Side-chain choices for a nanobody against a secreted bacterial protein

The target is a secreted protein from Pseudomonadota, or possibly one domain of it.

Target sequence: MRRLLPLAFLPAAAFADDAVIEGATAARTGGTWTFEVTLSHGDTGWDDYADGWRIVTGDGIELGTRVLLHPHVDEQPFTRSLSGVTIPDGLATVYVEARTTREGWGEARHPVALK

Starting nanobody: AVQLQASGGGFVQPGGSLRLSCAASGFIFINSVTGWFRQAPGKEREFVSAIYLEDGSTYYADSVKGRFTISRDNSKNTVYLQMNSLRAEDTATYYCARPDPGIFGGYSGESSYDVWGQGTQVTVSS

Co-folded model of the target and the binder:
């Protein structure tokens, strides 16, 4: 009687349908900061699209959030801005996190220097 | 809390124009969305247009693209809907709305919106 060894079920890497942060810049405008963030994601329509990004501190305090109004099925990558972000004095780095309707907030953090 | 007041409805002939206003009062975040919806008698409420208040980015239902223009004046806390080339099928009660701050996505769906103004009637008839 011959037993076939089952194929080892390697744990799949976490499915990477999160939005990718392609780049981000920060500029000080008066007493607040303006961020420009470029995302890419395989948007398919209202069921699955990048619907926001946010600026967080290293310990996860949300400083500002940019809602994304609609899917970008054909316009990829795309850039949107958020102005008027108040940042506590003394921070050298903040981070961008992106979200999709399907996955919620992604795990990736994109560092942004504040100089 | 935000309160919304829609106004500017009326009677017009086909091909005519109207401009609706949605005035907001209370606490206003410009990093937010305002949407317009409409409901004709016997039909479900449907999406018309939305605008992101900070940068003025817009989105339109296919049925109104090229005829309607959404805009805002943040100094007056007001969103406008300019409706041109009106047709009988545009007859409806028009509503403006803003989403719950904790809700992302689905801005073409009414379930994403928590704060609603009273409606203003638009009637297009010869």
């Amino acid at each position: 009687m011959r037993r076939l060894l089952p194929l080892a079920f390697l744990p799949a890497a976490a499915f990477a349908d999160d939005a990718v942060i392609e780049g981000a810049t920060a500029a000080r405008t008066g007493g607040t900061w303006t961020f420009e963030v470029t995302l890419s994601h395989g948007d398919t329509g209202w069921d699955d699209y990048a619907d926001g990004w946010r600026i967080v501190t290293g310990d996860g305090i949300e400083l500002g959030t940019r809602v994304l109004l609609h899917p970008h099925v054909d316009e990829q990558p795309f850039t949107r801005s958020l102005s008027g972000v108040t940042i506590p004095d003394g921070l050298a780095t903040v981070y961008v996190e992106a979200r999709t309707t399907r996955e919620g907030w992604g795990e990736a953090r994109h560092p942004v220097a504040l100089k | 809390a935000v309160q919304l007041q829609a106004s500017g409805g009326g009677f017009v002939q086909p091909g005519g124009s109207l401009r609706l206003s949605c005035a907001a009062s209370g606490f206003i975040f410009i990093n937010s969305v305002t949407g317009w919806f409409r409901q004709a008698p016997g039909k479900e409420r449907e999406f018309v247009s939305a605008i992101y208040l900070e940068d003025g980015s817009t989105y339109y239902a296919d049925s109104v693209k090229g005829r309607f223009t959404i805009s805002r004046d943040n100094s007056k806390n007001t969103v406008y809907l300019q409706m041109n080339s009106l047709r009988a099928e545009d007859t409806a009660t028009y509503y403006c709305a803003r989403p719950d701050p904790g809700i992302f996505g689905g801005y073409s769906g009414e379930s994403s919106y928590d704060v609603w103004g009273q409606g203003t009637q638009v009637t297009v008839s010869s």

Numbering runs sequentially along each chain, not by an antibody scheme. The target's site combines strand residues (D51, G52, T65 to V67, R80 to S83, R99 and W105) with loop residues (W46, Y49 and L68 to H70). The nanobody meets it with all three binding loops, CDR1, CDR2 and CDR3. All structures and binding effects here are computed predictions, not experimental findings. Each variant is built on the running best, initially the starting nanobody, and compared with it.

What happens with G106N/Y107V in CDR3?

Result: The pair is predicted to stabilize the complex and is carried forward. Position 106 trades a backbone hydrogen bond to target Y49 for packing against target W46. The smaller V107 keeps the tyrosine's contact with target L69 but no longer reaches V67. Elsewhere, several packing contacts shift, and binder N31 gains a hydrogen bond to the backbone of target S83. Neither replacement can take the credit alone.

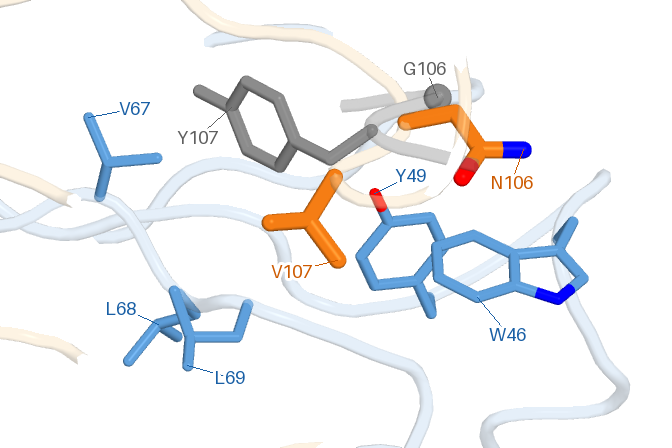
G106N/Y107V, with old side chains in gray, new ones in orange, and target W46, Y49, V67 and L69 in blue. These views use one predicted model apiece and draw its polar contacts as dashes; the text follows the consensus of the predictions, so the two can differ.

How does Y52R/S57A in CDR2 fare?

Result: It underperforms badly in silico and is dropped. In the running best, Y52 lies against target R66 and L69, while S57 hydrogen-bonds to target R66 and touches R80. The variant cannot be placed reliably, so its contacts are unknown. Bringing a positive charge toward these arginines while removing a hydrogen-bonding hydroxyl is a plausible cause.

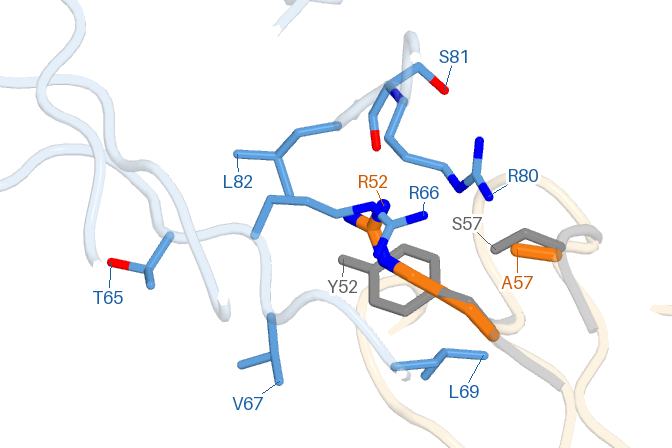
Y52R/S57A laid onto the earlier design's pose, with target R66, L69 and R80.

What does Y59M do in the same loop?

Result: It is predicted to be deleterious, so Y59 stays. Methionine touches target W46 and H70, just as tyrosine does. Since the partners are unchanged, the difference may lie in the fit: a flat, rigid ring probably suits these aromatic neighbours better than a flexible chain.

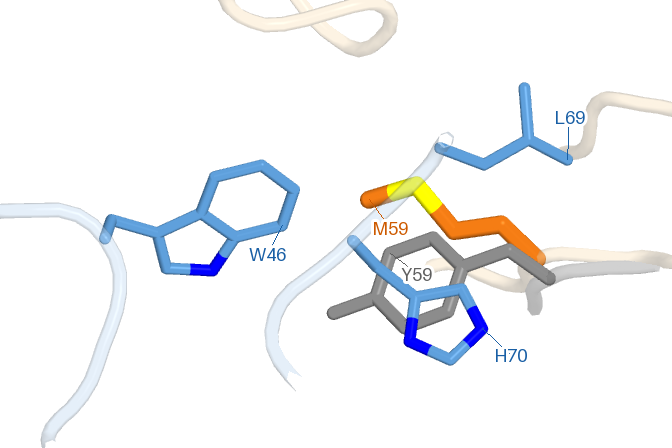
Y59M beside target W46, L69 and H70.

What about N31H in CDR1?

Result: This variant is far inferior by the score, and N31 is retained. The asparagine rests against target L82 and hydrogen-bonds to the backbone of S83. With histidine, no dependable arrangement of the complex emerges. The bulkier ring may be unable to reproduce the geometry of the small amide.

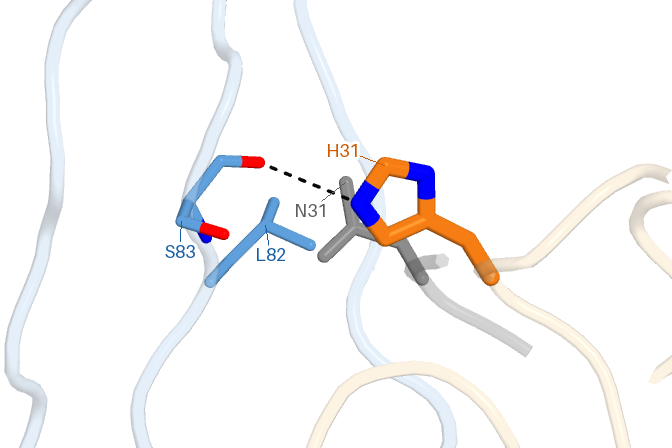
N31H with target L82 and S83.

What follows from S57D/D100R, which spans CDR2 and CDR3?

Result: It outperforms by a wide margin in silico and becomes the running best. Position 57 gives up serine's hydrogen bond to target R66, stays against R80, and now forms a salt bridge with R80 and a hydrogen bond to H70. Binder Y59 also picks up target L69. Position 100 has no lasting target contact as either residue. The new charge pair is the likeliest explanation, although an indirect contribution from R100 cannot be excluded.

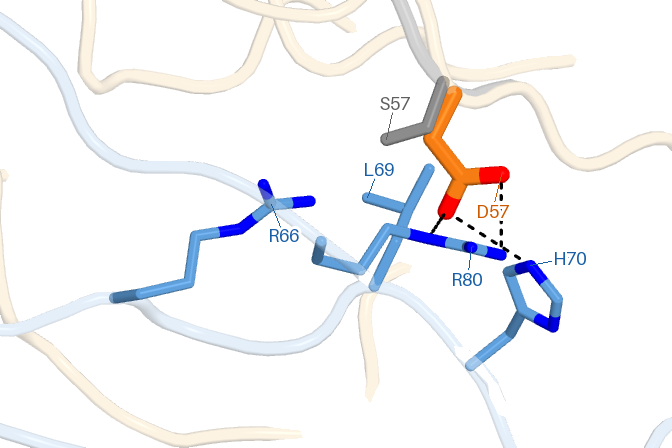
S57D among target R66, L69, H70 and R80.

How does the complex respond to E54G/N106P?

Result: The pair is predicted to be neutral and is not adopted. Glycine loses the glutamate's hydrogen bonds to target S81 and S83 and its packing along S81 to S83. Proline touches target W46, as asparagine does. The contacts of E54 may be worth little, perhaps because water serves those polar groups equally well, or the two replacements may offset each other.

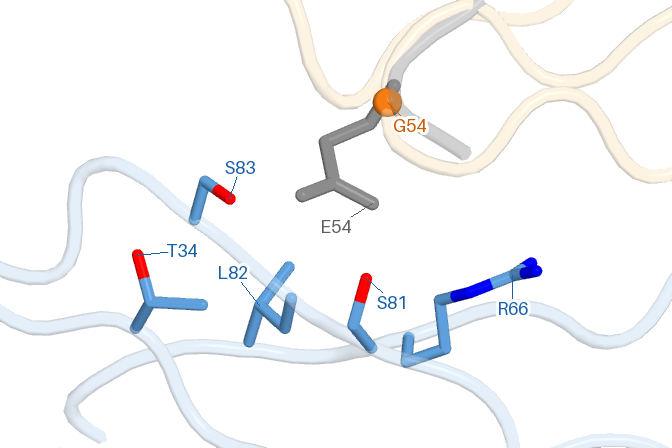
E54G near target R66, S81, L82 and S83.

What is the effect of I28T in CDR1?

Result: The variant is about level by the score, and I28 stays. Neither side chain makes persistent contact with the target, which probably explains why a polar residue can stand in for a hydrophobic one.

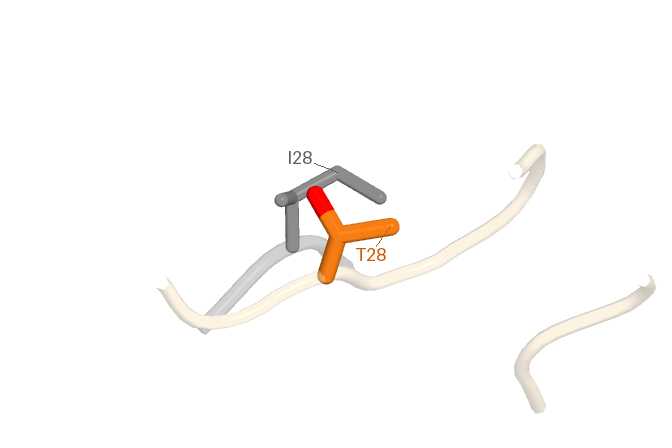
I28T, with no target residue near enough to be drawn.

Where does Y52D/D55N lead?

Result: It is predicted to destabilize the complex severely and is set aside. D52 replaces the tyrosine's packing against target R66 with a salt bridge. Position 55 loses its own salt bridge to R66, although N55 hydrogen-bonds to target R66 and S81. Binder N31 also loses its backbone bond to target S83, and binder Y59 its contact with L69. Relocating the charge apparently cannot make up for losing the ring and the original charge pair together.

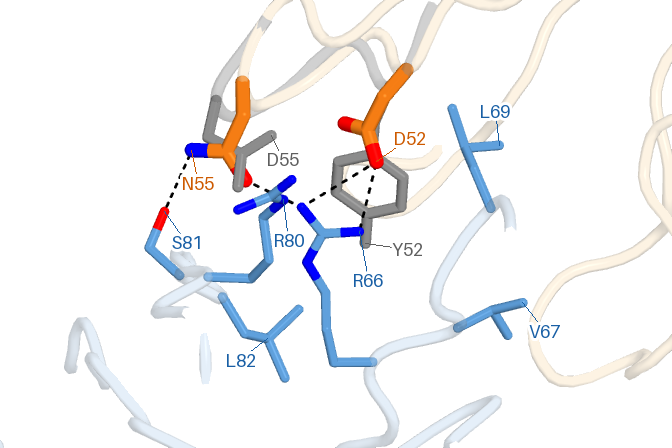
Y52D/D55N with target R66, V67, L69 and S81.

And what of Y52E/Y59F?

Result: It is predicted to be strongly deleterious, so both tyrosines remain. E52 still lies against target R66 and adds a salt bridge, while F59 keeps target W46, L69 and H70. These local contacts do not explain the outcome. Losses elsewhere, including the bond from binder N31 to target S83 and the packing of binder D57 against R80, hint at a shifted interface. Every variant lacking Y52 has fared poorly, which casts suspicion on that replacement without isolating it.

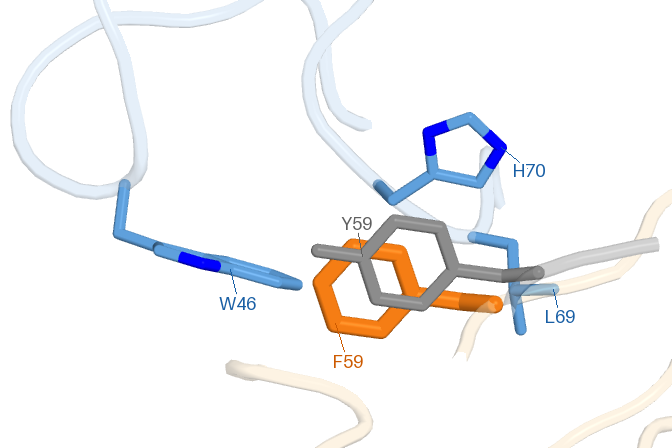
Y59F beside target W46, L69 and H70.

What happens when E54N/D57Q turns two acids into amides?

Result: The variant underperforms in silico and is not kept. Q57 hydrogen-bonds to target H70 and R80 and touches L69 and R80, but cannot form the salt bridge. N54 keeps target L82 and S83 while losing S81, and binder N31 loses its hold on L82 and S83. Since removing the E54 side chain was tolerated earlier, the missing charge at 57 is a reasonable suspect, alongside the disturbance of N31.

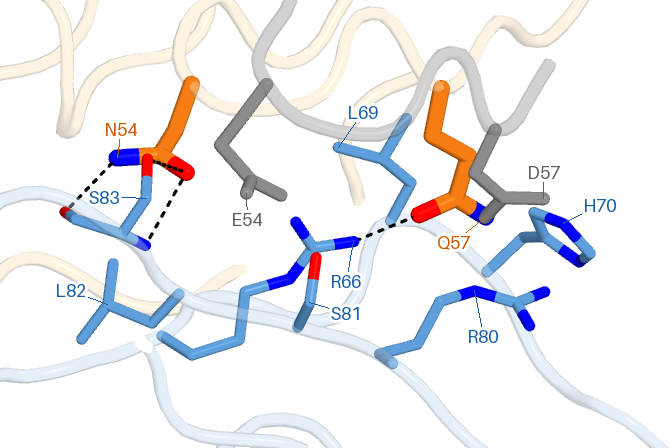
E54N/D57Q with target L69, H70 and R80 to S83.

How does V107Y, a return to the starting residue, compare?

Result: It is superior by the score and joins the running best. Valine touches target W46 and L69, whereas tyrosine spans V67 and L69. Binder A50 and Y52 gain contacts with target L69 and V67 respectively, and the backbone of binder G105 hydrogen-bonds to target Y49. The larger ring seems to cover this hydrophobic patch more fully. The first variant may therefore have succeeded despite its valine, though the surrounding sequence has since changed.

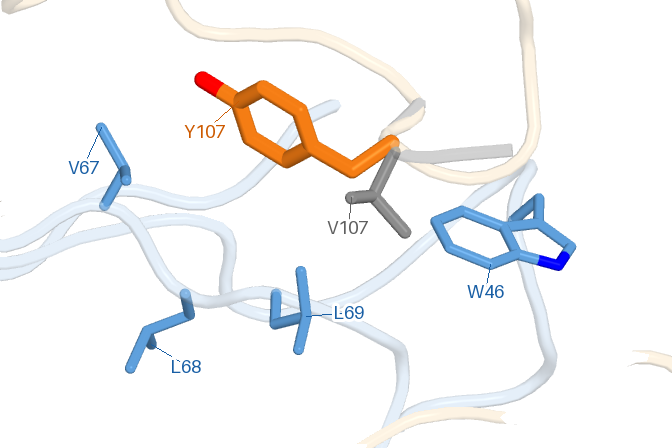
V107Y with target W46, V67, L68 and L69.

What does N106W do next door?

Result: It is predicted to destabilize the complex, and N106 stays. Both residues lie against target W46, and the only other change is an added contact between binder F104 and target G52. The contacts leave the loss unexplained, though the large indole may strain the loop.

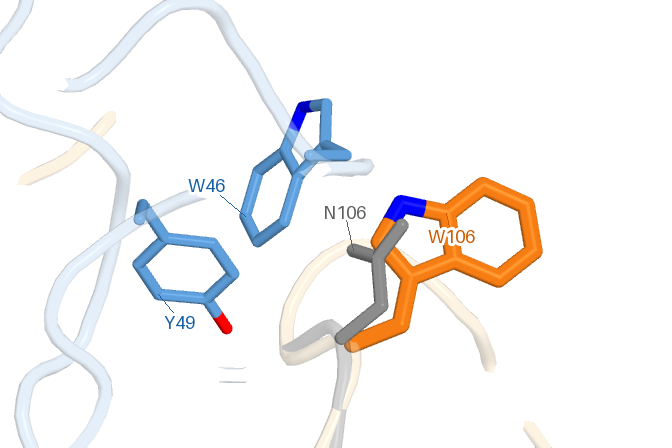
N106W near target W46 and Y49.

How does Y59W fare?

Result: It performs about equally in silico, so tyrosine is kept. Tryptophan meets the same target residues, W46, L69 and H70. Taken with the methionine variant, this suggests that an aromatic face matters more here than the exact ring.

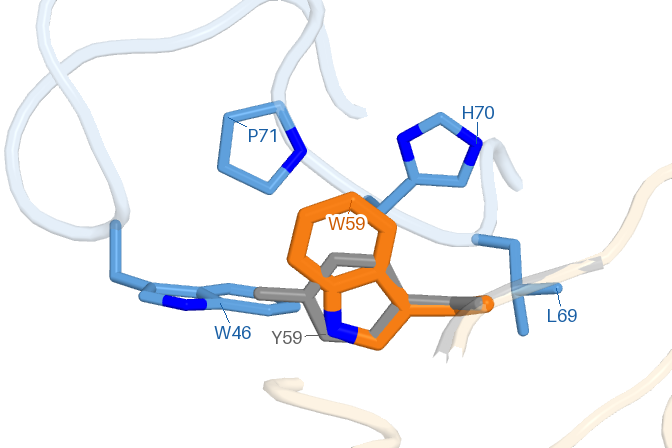
Y59W beside target W46, L69, H70 and P71.

What comes of E54G/P101K?

Result: The predicted effect is neutral, and the running best is unchanged. Glycine again gives up the contacts with target S81 to S83, and binder T58 loses a backbone hydrogen bond to target H70. Neither proline nor lysine at 101 engages the target consistently. Tolerance of E54G with a different partner strengthens the inference that this glutamate contributes little.

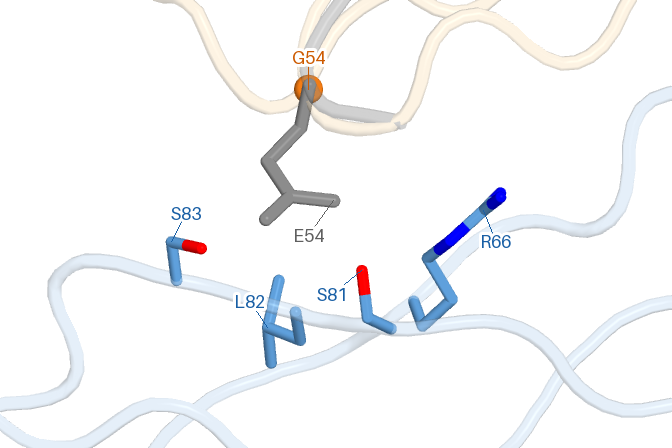
E54G with target R66 and S81 to S83.

What happens with N31L?

Result: It is predicted to be highly deleterious and is rejected. Leucine preserves the packing against target L82, but its side chain cannot hydrogen-bond to the S83 backbone. Binder E54 also loses target S81, and binder A50 loses L69. Because leucine is broadly similar to asparagine in shape, the amide's hydrogen bond is probably what matters.

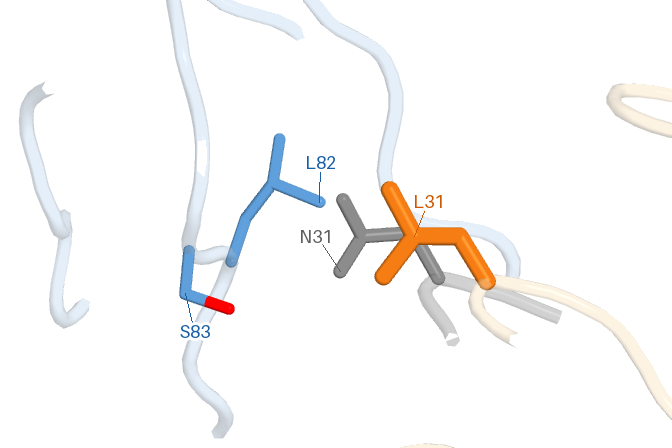
N31L beside target L82 and S83.

What does F104L do in CDR3?

Result: The variant is inferior by the score, so F104 remains. Leucine keeps target T65, V67, R99 and W105 but no longer reaches D51, and binder E54 loses its packing against target L82. The broader phenyl ring probably fills this pocket better and offers a flat face to the arginine and tryptophan.

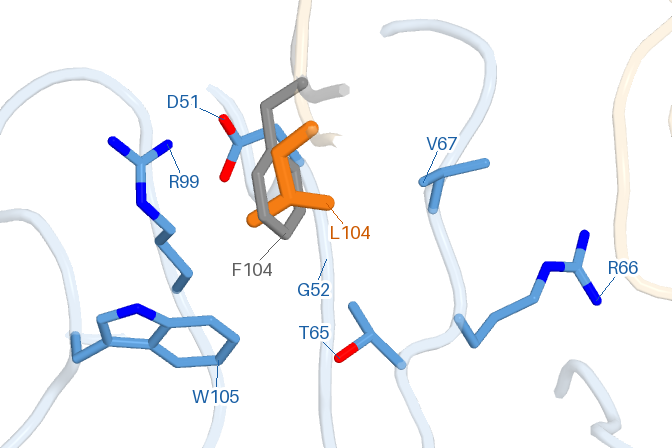
F104L among target D51, T65, V67, R99 and W105.

The best design overall is the one produced by V107Y. It differs from the start by S57D/D100R/G106N, far outperforms it in silico, and has a confidently modelled interface.

Final nanobody: AVQLQASGGGFVQPGGSLRLSCAASGFIFINSVTGWFRQAPGKEREFVSAIYLEDGDTYYADSVKGRFTISRDNSKNTVYLQMNSLRAEDTATYYCARPRPGIFGNYSGESSYDVWGQGTQVTVSS

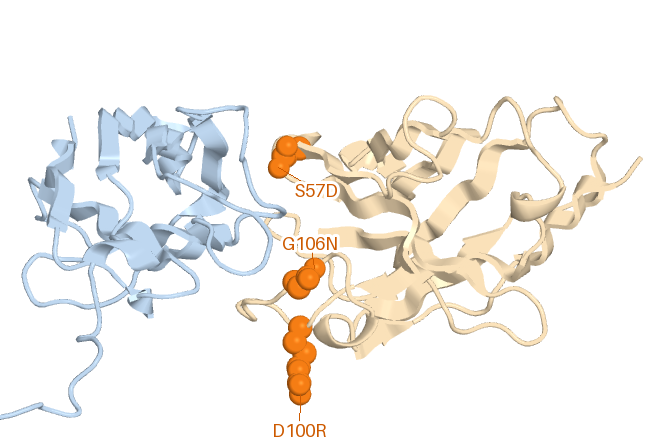
The whole final complex, with the target in pale blue, the binder in pale orange, and side chains that differ from the start as orange spheres.

What, then, does this target want from a binder? The predictions favor aspartates at binder positions 55 and 57, facing target R66 and R80, with tyrosine at 52 against R66 and V67, although all three preferences rest on paired replacements. Single replacements support asparagine at 31 for the backbone of target S83, tyrosine or tryptophan at 59 against W46, L69 and H70, phenylalanine at 104 in the pocket by R99 and W105, and tyrosine at 107 over V67 and L69. Binder positions 28, 54 and 101 appear tolerant of the replacements tried.

The predictions argue against a charged residue at binder position 52, neutralizing the two aspartates, histidine or leucine at 31, non-aromatic side chains at 59, 104 and 107, and tryptophan at 106. Overall they favor aromatic rings over the target's hydrophobic surface, bordered by well-placed acids and a small amide that reaches its backbone.